# Side-chain swaps in a nanobody against a dirigent protein

The starting design was a 114-residue nanobody modelled against a dirigent protein from flowering plants.

Target: MTPSISATHFLFLLLILSSSIAYSQQDEAFFVKKSMDKKLLGLETEQLSHLRLYWHDVLSGENPTSIEIVPPISDKFISGFGYIRMIDNALTEEQDRSSKLLGRAQGLYASASQDKVALLMAMNFVFTSGKYNGSSISLYGRNPWLENVRELSVIGGSGLFRFARGYATLHTVEIDIAKGNAVVEYNIYIFHYADSIALF

Starting nanobody: QVQLVESGGGLVQAGGSLRLSCAASGSTISDSVVGWYRQAPGKQRELVAAISFIFGIRYADSVKGRFTLSRDNAKNTVYLQMNSLKPEDTAVYYCNVIREGNYWGQGTQVTVSS

Structure prediction before any mutation:
Amino acid sequence: MTPSISATHFLFLLLILSSSIAYSQQDEAFFVKKSMDKKLLGLETEQLSHLRLYWHDVLSGENPTSIEIVPPISDKFISGFGYIRMIDNALTEEQDRSSKLLGRAQGLYASASQDKVALLMAMNFVFTSGKYNGSSISLYGRNPWLENVRELSVIGGSGLFRFARGYATLHTVEIDIAKGNAVVEYNIYIFHYADSIALF
Amino acid sequence: QVQLVESGGGLVQAGGSLRLSCAASGSTISDSVVGWYRQAPGKQRELVAAISFIFGIRYADSVKGRFTLSRDNAKNTVYLQMNSLKPEDTAVYYCNVIREGNYWGQGTQVTVSS
């Protein structure tokens, strides 16, 4: 059975119209520049790396690196629910604050429980020395910071850590209430590409 | 297991003072979130004052300037100094500690007579 002349011409006109729409839609899809070749970007071989570093939260004193930006709801929750701090914390090679500076942890953390001590952590670890200088990793997760060991997710990265994923374990090694600071040991386990190159 | 023992409640005339104590055992409270709630008959429990390492000392508006929260880490004890007491301050006062768990004392009665 052949379609009627009307149906055949209608289908042909639809094909012509669809071609014109597709040609116009090429302009609308210009935000997709081109498919990328993983081999040319060094994205074929993953490795698992272990980074150990020390995160220094300085809440008070002359030069705090951790600043309250949203106070807790003072008349509702002793947990400090709704409390938010902005941070620019040093990352060092050893627990001693004078040890080699590896980079900075930049982001925020918030009290995210009405009845427990639990922080939402959202941070970028930006490396400023060594092999990973100029690269970063993104950490996100729940930090019940009074527990002995806690875990965050590595949800991405930049530079040499592009497409990175993994996790970090956190262990508080110093709390000084009088000086208003804390030191947390991070052990970060990162799947990332071994031959990745820093692109612009 | 953390155990909390409140003391220092009682009957006092309006304008008077009381000092509540909350002694903790079983765990150190120096890095915990610690505070006081109160509950009058027929009312919801309300936060009075709290102290934490990360946000400092906070007070309910109704008690600011009259009540002072302090902590003695050596004695593992938290104090609530209550001055210029009003009949409206009449309630059972509960110590609350948040650490790895959420711990409550049994409460101490404060009665302020006019």

Numbering is sequential along each chain, with no antibody scheme. The binder's Val33, Tyr37, Leu47, Ala50, Asn96 and Ile98 surrounded target Ile78, while its CDR2 residues Phe53, Ile54 and Phe55 covered a patch around target Tyr83 and Trp145. All structures and binding changes here were computed by a model, and none was measured. Each round started from the current lead, the best design up to then.

## Round 1: F53Y/I54L/E100N

Binder Phe53 lay against target Leu59, Trp145 and Ile175, and Ile54 against target Tyr83 and Trp145. Glu100 had no regular partner. Once these swaps were made, the binder was predicted to bind about as before, and they were dropped. Tyr53 hydrogen-bonded to target Asp57 and Leu54 reached target Tyr109 and Leu119, but losses elsewhere may have offset this.

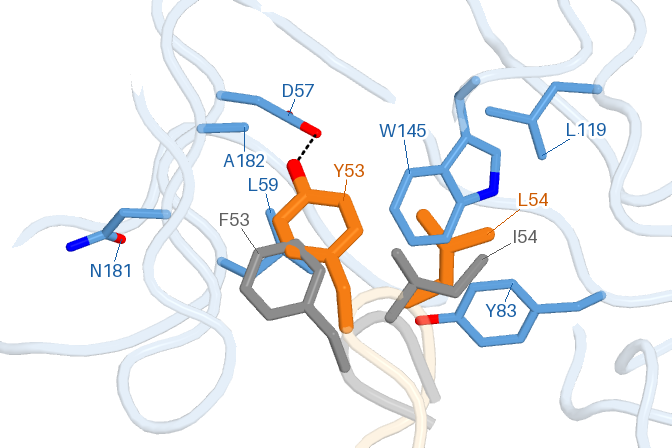
F53Y/I54L near target Asp57, Tyr83 and Trp145, with old side chains gray, new ones orange and target residues blue. Here and below, any dashes link polar atoms that lie close in one sampled model; a bond that most other predictions lack is treated as absent in the text.

## Round 2: V33I/F55D/N96Y

Binder Val33 and Asn96 touched target Ile78, and Phe55 met target Pro72 and Tyr83. With these swaps applied, predicted binding was reduced, so the lead stayed. The model could not place the variant reliably. Crowding around Ile78, or a charge on a nonpolar patch, might have been responsible.

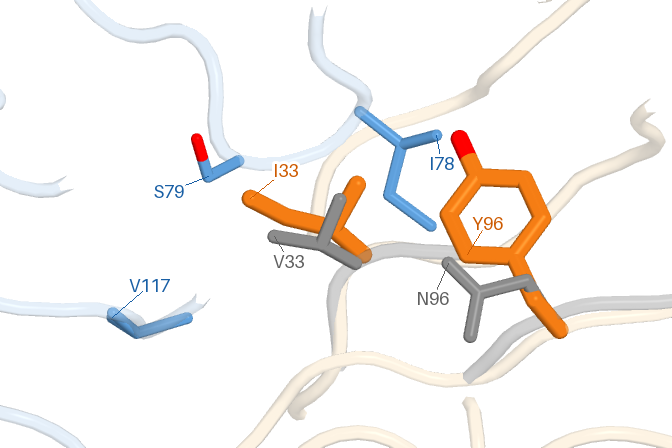
V33I/N96Y overlaid on the earlier pose, beside target Ile78, Ser79 and Val117.

## Round 3: S32A/F53Y/Y59F/N102Q

Binder Ser32 and Asn102 grazed target Leu146 and Asp115 respectively, Phe53 sat against target Trp145, and Tyr59 made no lasting contact. The computed result was a gain, making this the current lead. Tyr53 kept the ring's contacts and added hydrogen bonds to target Asp57 and the Ala182 backbone. That plausibly helped, although F53Y had brought no net gain with its round 1 companions.

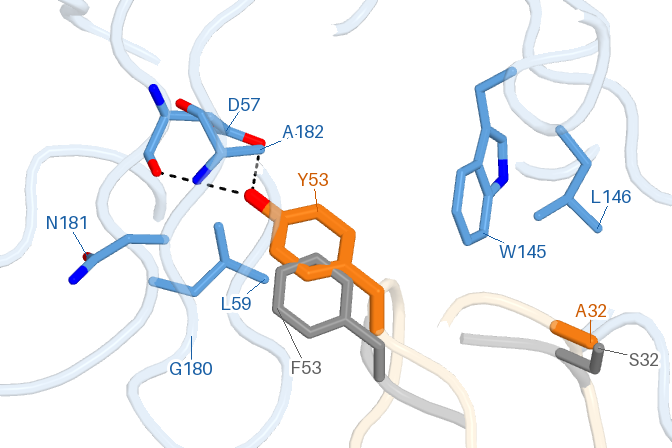
F53Y/S32A with target Asp57, Trp145, Leu146 and Ala182.

## Round 4: S30T/I98K/Q102L

Binder Ile98 rested on target Ile78 and Val117, while Ser30 and Gln102 only skimmed the target. My guess, following the model, was that these swaps weakened binding greatly, and none was kept. No dependable pose emerged, but burying lysine's charge among greasy side chains seemed the likeliest cost.

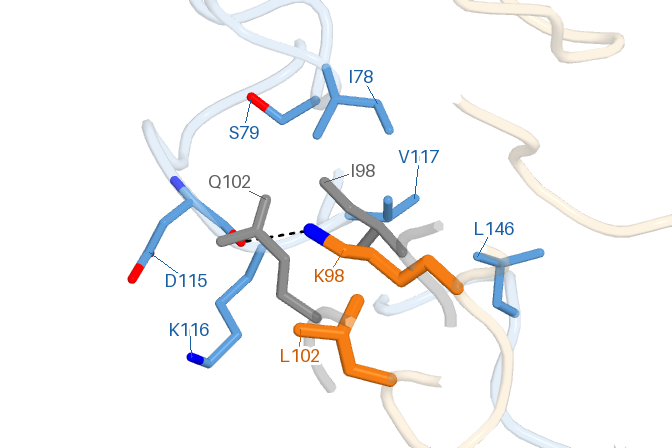
I98K/Q102L near target Ile78, Val117 and Leu146.

## Round 5: S30N/A32P/I54L

Binder Ser30 brushed target Ile177, Ala32 brushed target Leu146, and Ile54 leaned on target Tyr83 and Trp145. The model flagged probably little change in affinity, so the lead stood. Pro32 settled against target Trp145 and Leu146, and Leu54 again reached target Tyr109. The contacts did not explain why this brought no gain.

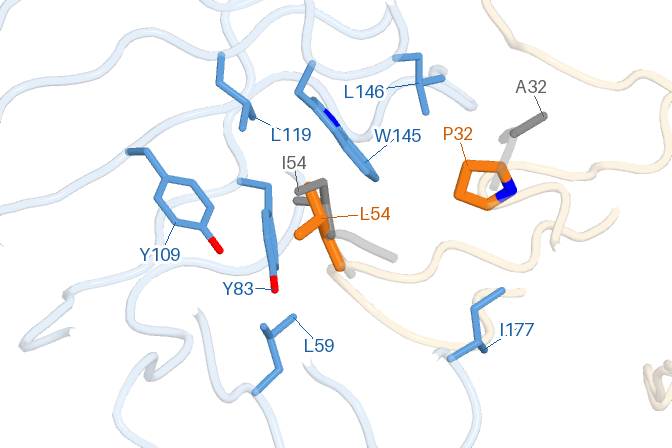
I54L/A32P with target Tyr83, Tyr109, Trp145 and Leu146.

## Round 6: V34W/G35M/Y53I/F59H

Binder Val34 and Gly35 bordered target Ile78, Tyr53 bonded to target Asp57, and Phe59 grazed target Asp75. After these swaps, the binder was expected to bind far more loosely, and they were discarded. Its placement was uncertain. Losing the ring at 53 could have hurt, as could forcing tryptophan into a position that usually faces the nanobody's core.

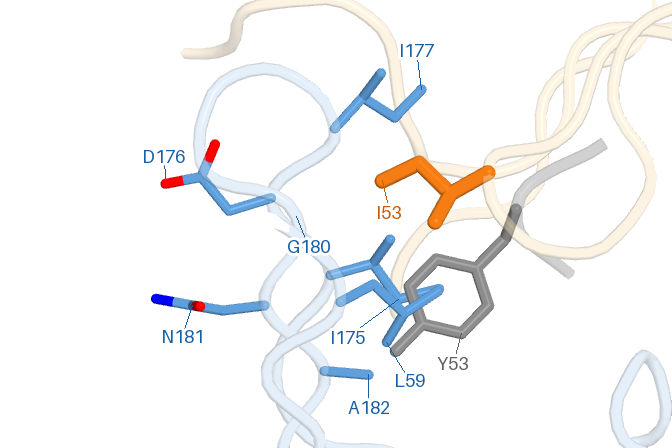
Y53I near target Leu59, Ile175 and Ile177.

## Round 7: D31Q/V33L/E100N

Binder Asp31 touched target Ile175, Val33 met target Ile78 and Val117, and Glu100 remained unengaged. Once these swaps were in, the binder was predicted to bind more tightly, and it became the current lead.

Leu33 extended to target Leu146. Asn100 hydrogen-bonded to the backbone of target Leu146 and Asn148, while binder Arg58 and Lys64 formed salt bridges with target Asp75. Removing a negative charge near target Glu147 may have let CDR3 approach, though Asn100 had hardly engaged in round 1.

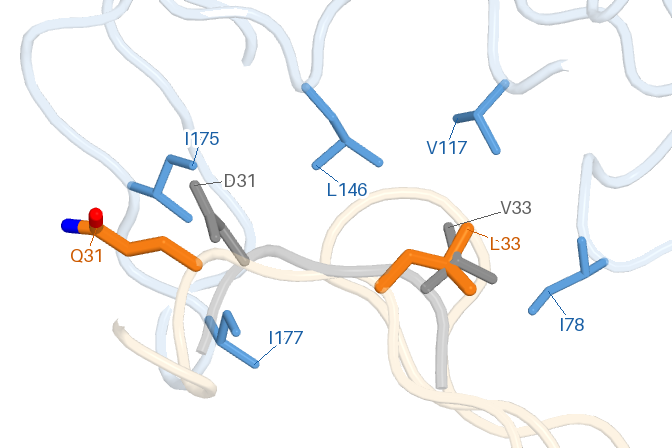
V33L/D31Q with target Ile78, Val117, Leu146 and Ile175.

## Round 8: L33I/R58L/F59L

Binder Leu33 spanned target Ile78, Val117 and Leu146. Arg58 paired with target Asp75 and bonded to the target's Phe77 backbone, with binder Phe59 at the fringe. With these swaps applied, modelled binding was sharply reduced, and the lead held. Ile33 retained the nonpolar contacts, but Leu58 touched only target Pro72, making the loss of arginine's polar bonds the leading suspect.

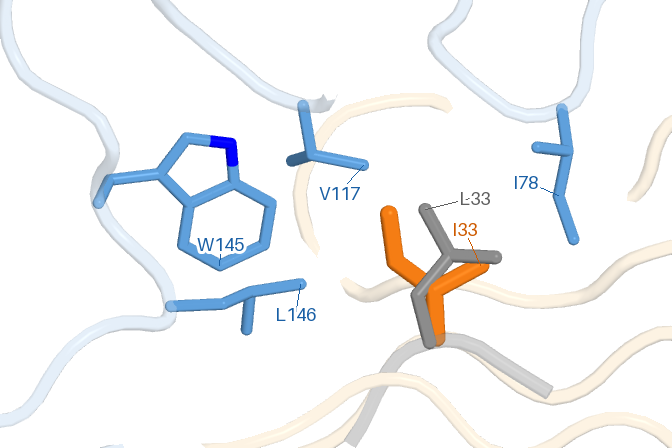
L33I among target Ile78, Val117, Trp145 and Leu146.

## Round 9: S30A/A50G/G101H

Binder Ser30, Ala50 and Gly101 lightly touched target Ile177, Ile78 and Glu147, respectively. The computed result was a large loss, so nothing carried forward. The model found no trustworthy pose, and such faint original contacts did not explain the drop.

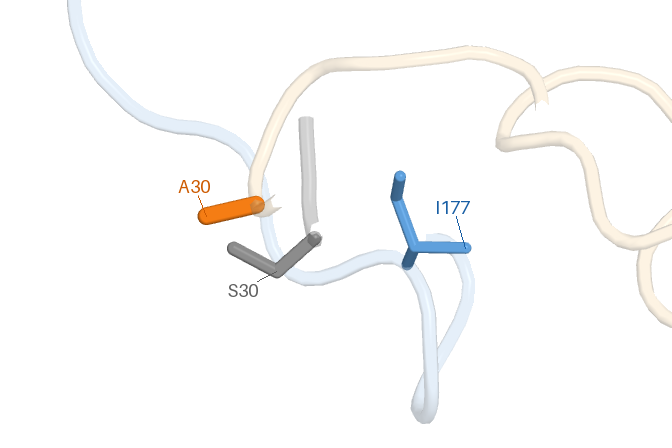
S30A beside target Ile177.

## Round 10: S30G/L33I/G35Y/F55M

Binder Ser30 skimmed target Ile177, Leu33 and Gly35 adjoined target Ile78, and Phe55 lay on target Gly80 and Tyr83. My reading of the prediction was that binding weakened greatly, leaving the lead unchanged. No convincing complex formed in the model. A tyrosine in place of glycine may have left too little room for Ile78.

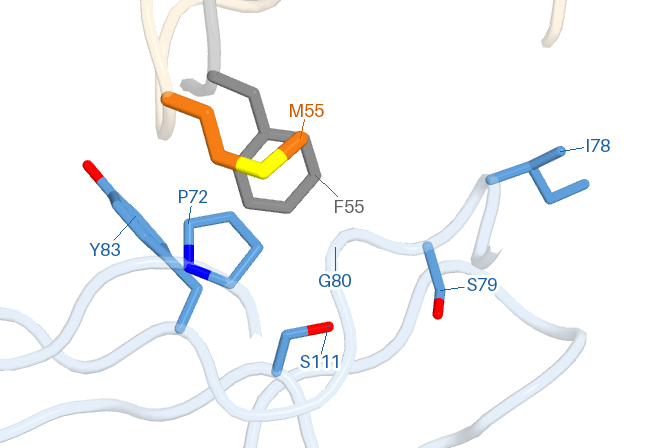
F55M near target Pro72, Gly80 and Tyr83.

## Round 11: I54L/F55L/N96D

Binder Ile54 contacted target Tyr83, Tyr109, Leu119 and Trp145. Phe55 covered target Gly80 and Tyr83, and Asn96 grazed target Ile78. The model flagged a large possible affinity gain, and this became the current lead.

Leu54 stayed against the aromatic rings, Leu55 touched only Tyr83, and Asp96 remained peripheral. Binder Tyr53 even lost its bond to target Asp57, so the contacts offered no clear explanation. Since I54L had appeared in the neutral rounds 1 and 5, the other swaps or their combination probably mattered.

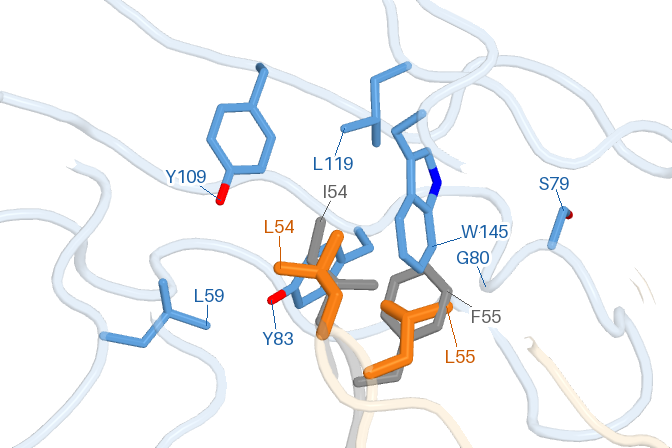
I54L/F55L with target Tyr83, Tyr109 and Trp145.

## Round 12: L54S/L55F/R99K

Binder Leu54 nestled against target Tyr83, Tyr109 and Trp145, Leu55 met Tyr83, and Arg99 brushed target Leu146. After these swaps, predicted binding was far looser, and the lead was retained. Ser54 hydrogen-bonded to Tyr83 but no longer reached the other rings, probably a poor exchange for leucine's nonpolar surface.

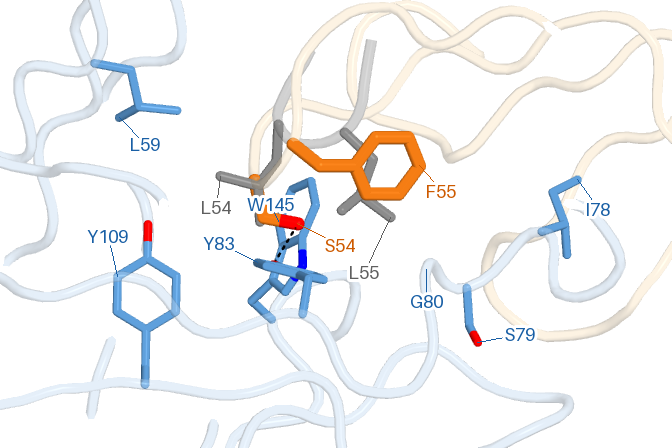
L54S/L55F near target Gly80, Tyr83, Tyr109 and Trp145.

## Round 13: Q31D/Y53R/I57T

Binder Gln31 touched target Ile175, Tyr53 lay along target Trp145, Ile175 and Gly180, and Ile57 had no consistent partner. Once swapped, the binder was predicted to hold on much more loosely, so it was set aside. Arg53 gained a salt bridge to target Asp57, but binder Leu33 and Asn100 lost their contacts with target Leu146. The new charge pair apparently could not compensate.

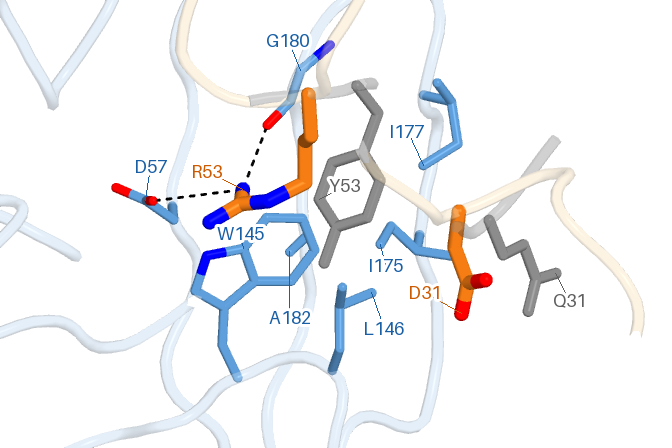
Y53R/Q31D with target Asp57, Trp145, Ile175 and Ile177.

## Round 14: A32S/L54M/L55F

Binder Ala32 grazed target Leu146, while Leu54 and Leu55 shared target Tyr83. With these swaps applied, expected binding fell steeply, and the lead stayed. Met54 kept leucine's partners and Phe55 added target Ser79 and Gly80, so lost contacts were not an evident cause. Together with round 12, this suggested that leucine suited position 55 better than phenylalanine, though neither round isolated it.

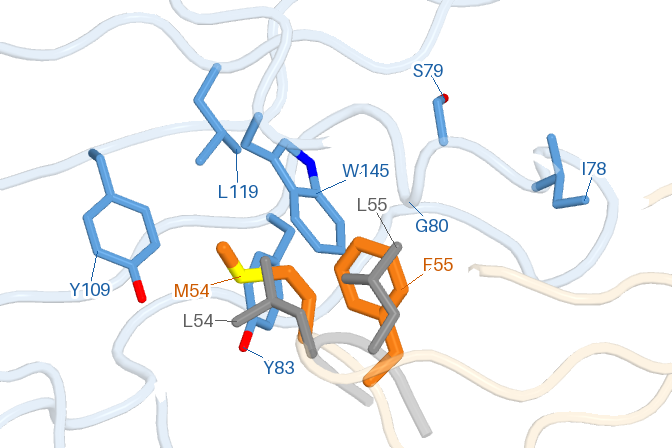
L54M/L55F with target Ser79, Gly80, Tyr83 and Trp145.

## Round 15: G35N/S52I/Y53V/L55R

Binder Gly35 bordered target Ile78, Ser52 and Tyr53 adjoined target Trp145, and Leu55 touched target Tyr83. The computed result was a large loss, and the swaps were dropped. The pose shifted, with Arg55 bridging to target Glu68 and Val53 keeping only Trp145. Binder Leu33 and Tyr37 came off Ile78, probably sacrificing a central anchor.

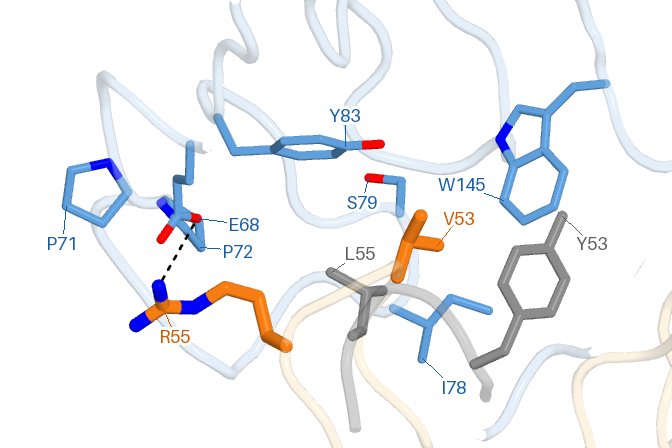
Y53V/L55R, with the old binder overlaid on the new pose, near target Glu68, Pro72, Tyr83 and Trp145.

## What this target wants

The best design was the round 11 lead, carrying D31Q/S32A/V33L/F53Y/I54L/F55L/Y59F/N96D/E100N/N102Q. It was predicted to bind far better than the start, with a confidently modelled interface.

Final nanobody: QVQLVESGGGLVQAGGSLRLSCAASGSTISQALVGWYRQAPGKQRELVAAISYLLGIRFADSVKGRFTLSRDNAKNTVYLQMNSLKPEDTAVYYCDVIRNGQYWGQGTQVTVSS

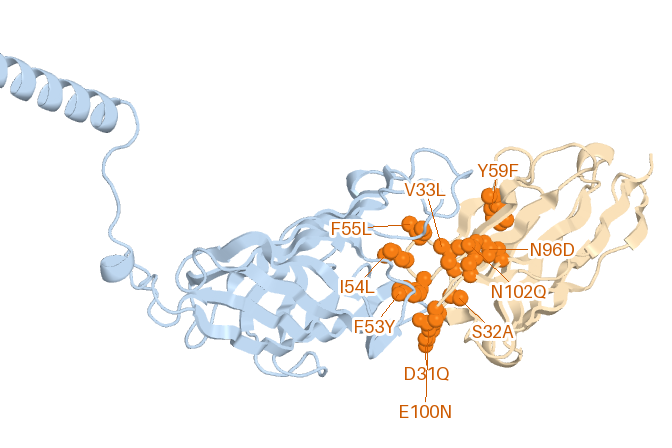
The whole final complex, with the target pale blue, the binder pale orange and side chains that differ from the start as orange spheres.

Swaps always came in groups, so individual preferences remained inferences. The predictions favored nonpolar cover for target Ile78, Val117 and Leu146, supplied by binder Leu33, Tyr37, Leu47 and Ile98. They also favored an aromatic ring at binder position 53 against target Trp145 and Ile175, and leucines at 54 and 55 against target Tyr83.

At the edges, the preferred partners were polar: binder Arg58 and Lys64 near target Asp75, and a neutral Asn100 along the target's 146–148 loop.

The predictions disfavored variants that enlarged binder Gly35, put isoleucine at 33, removed Arg58 or the ring at 53, or placed charges at 55 or 98. Extra hydrogen bonds and salt bridges did not rescue designs that gave up nonpolar contact.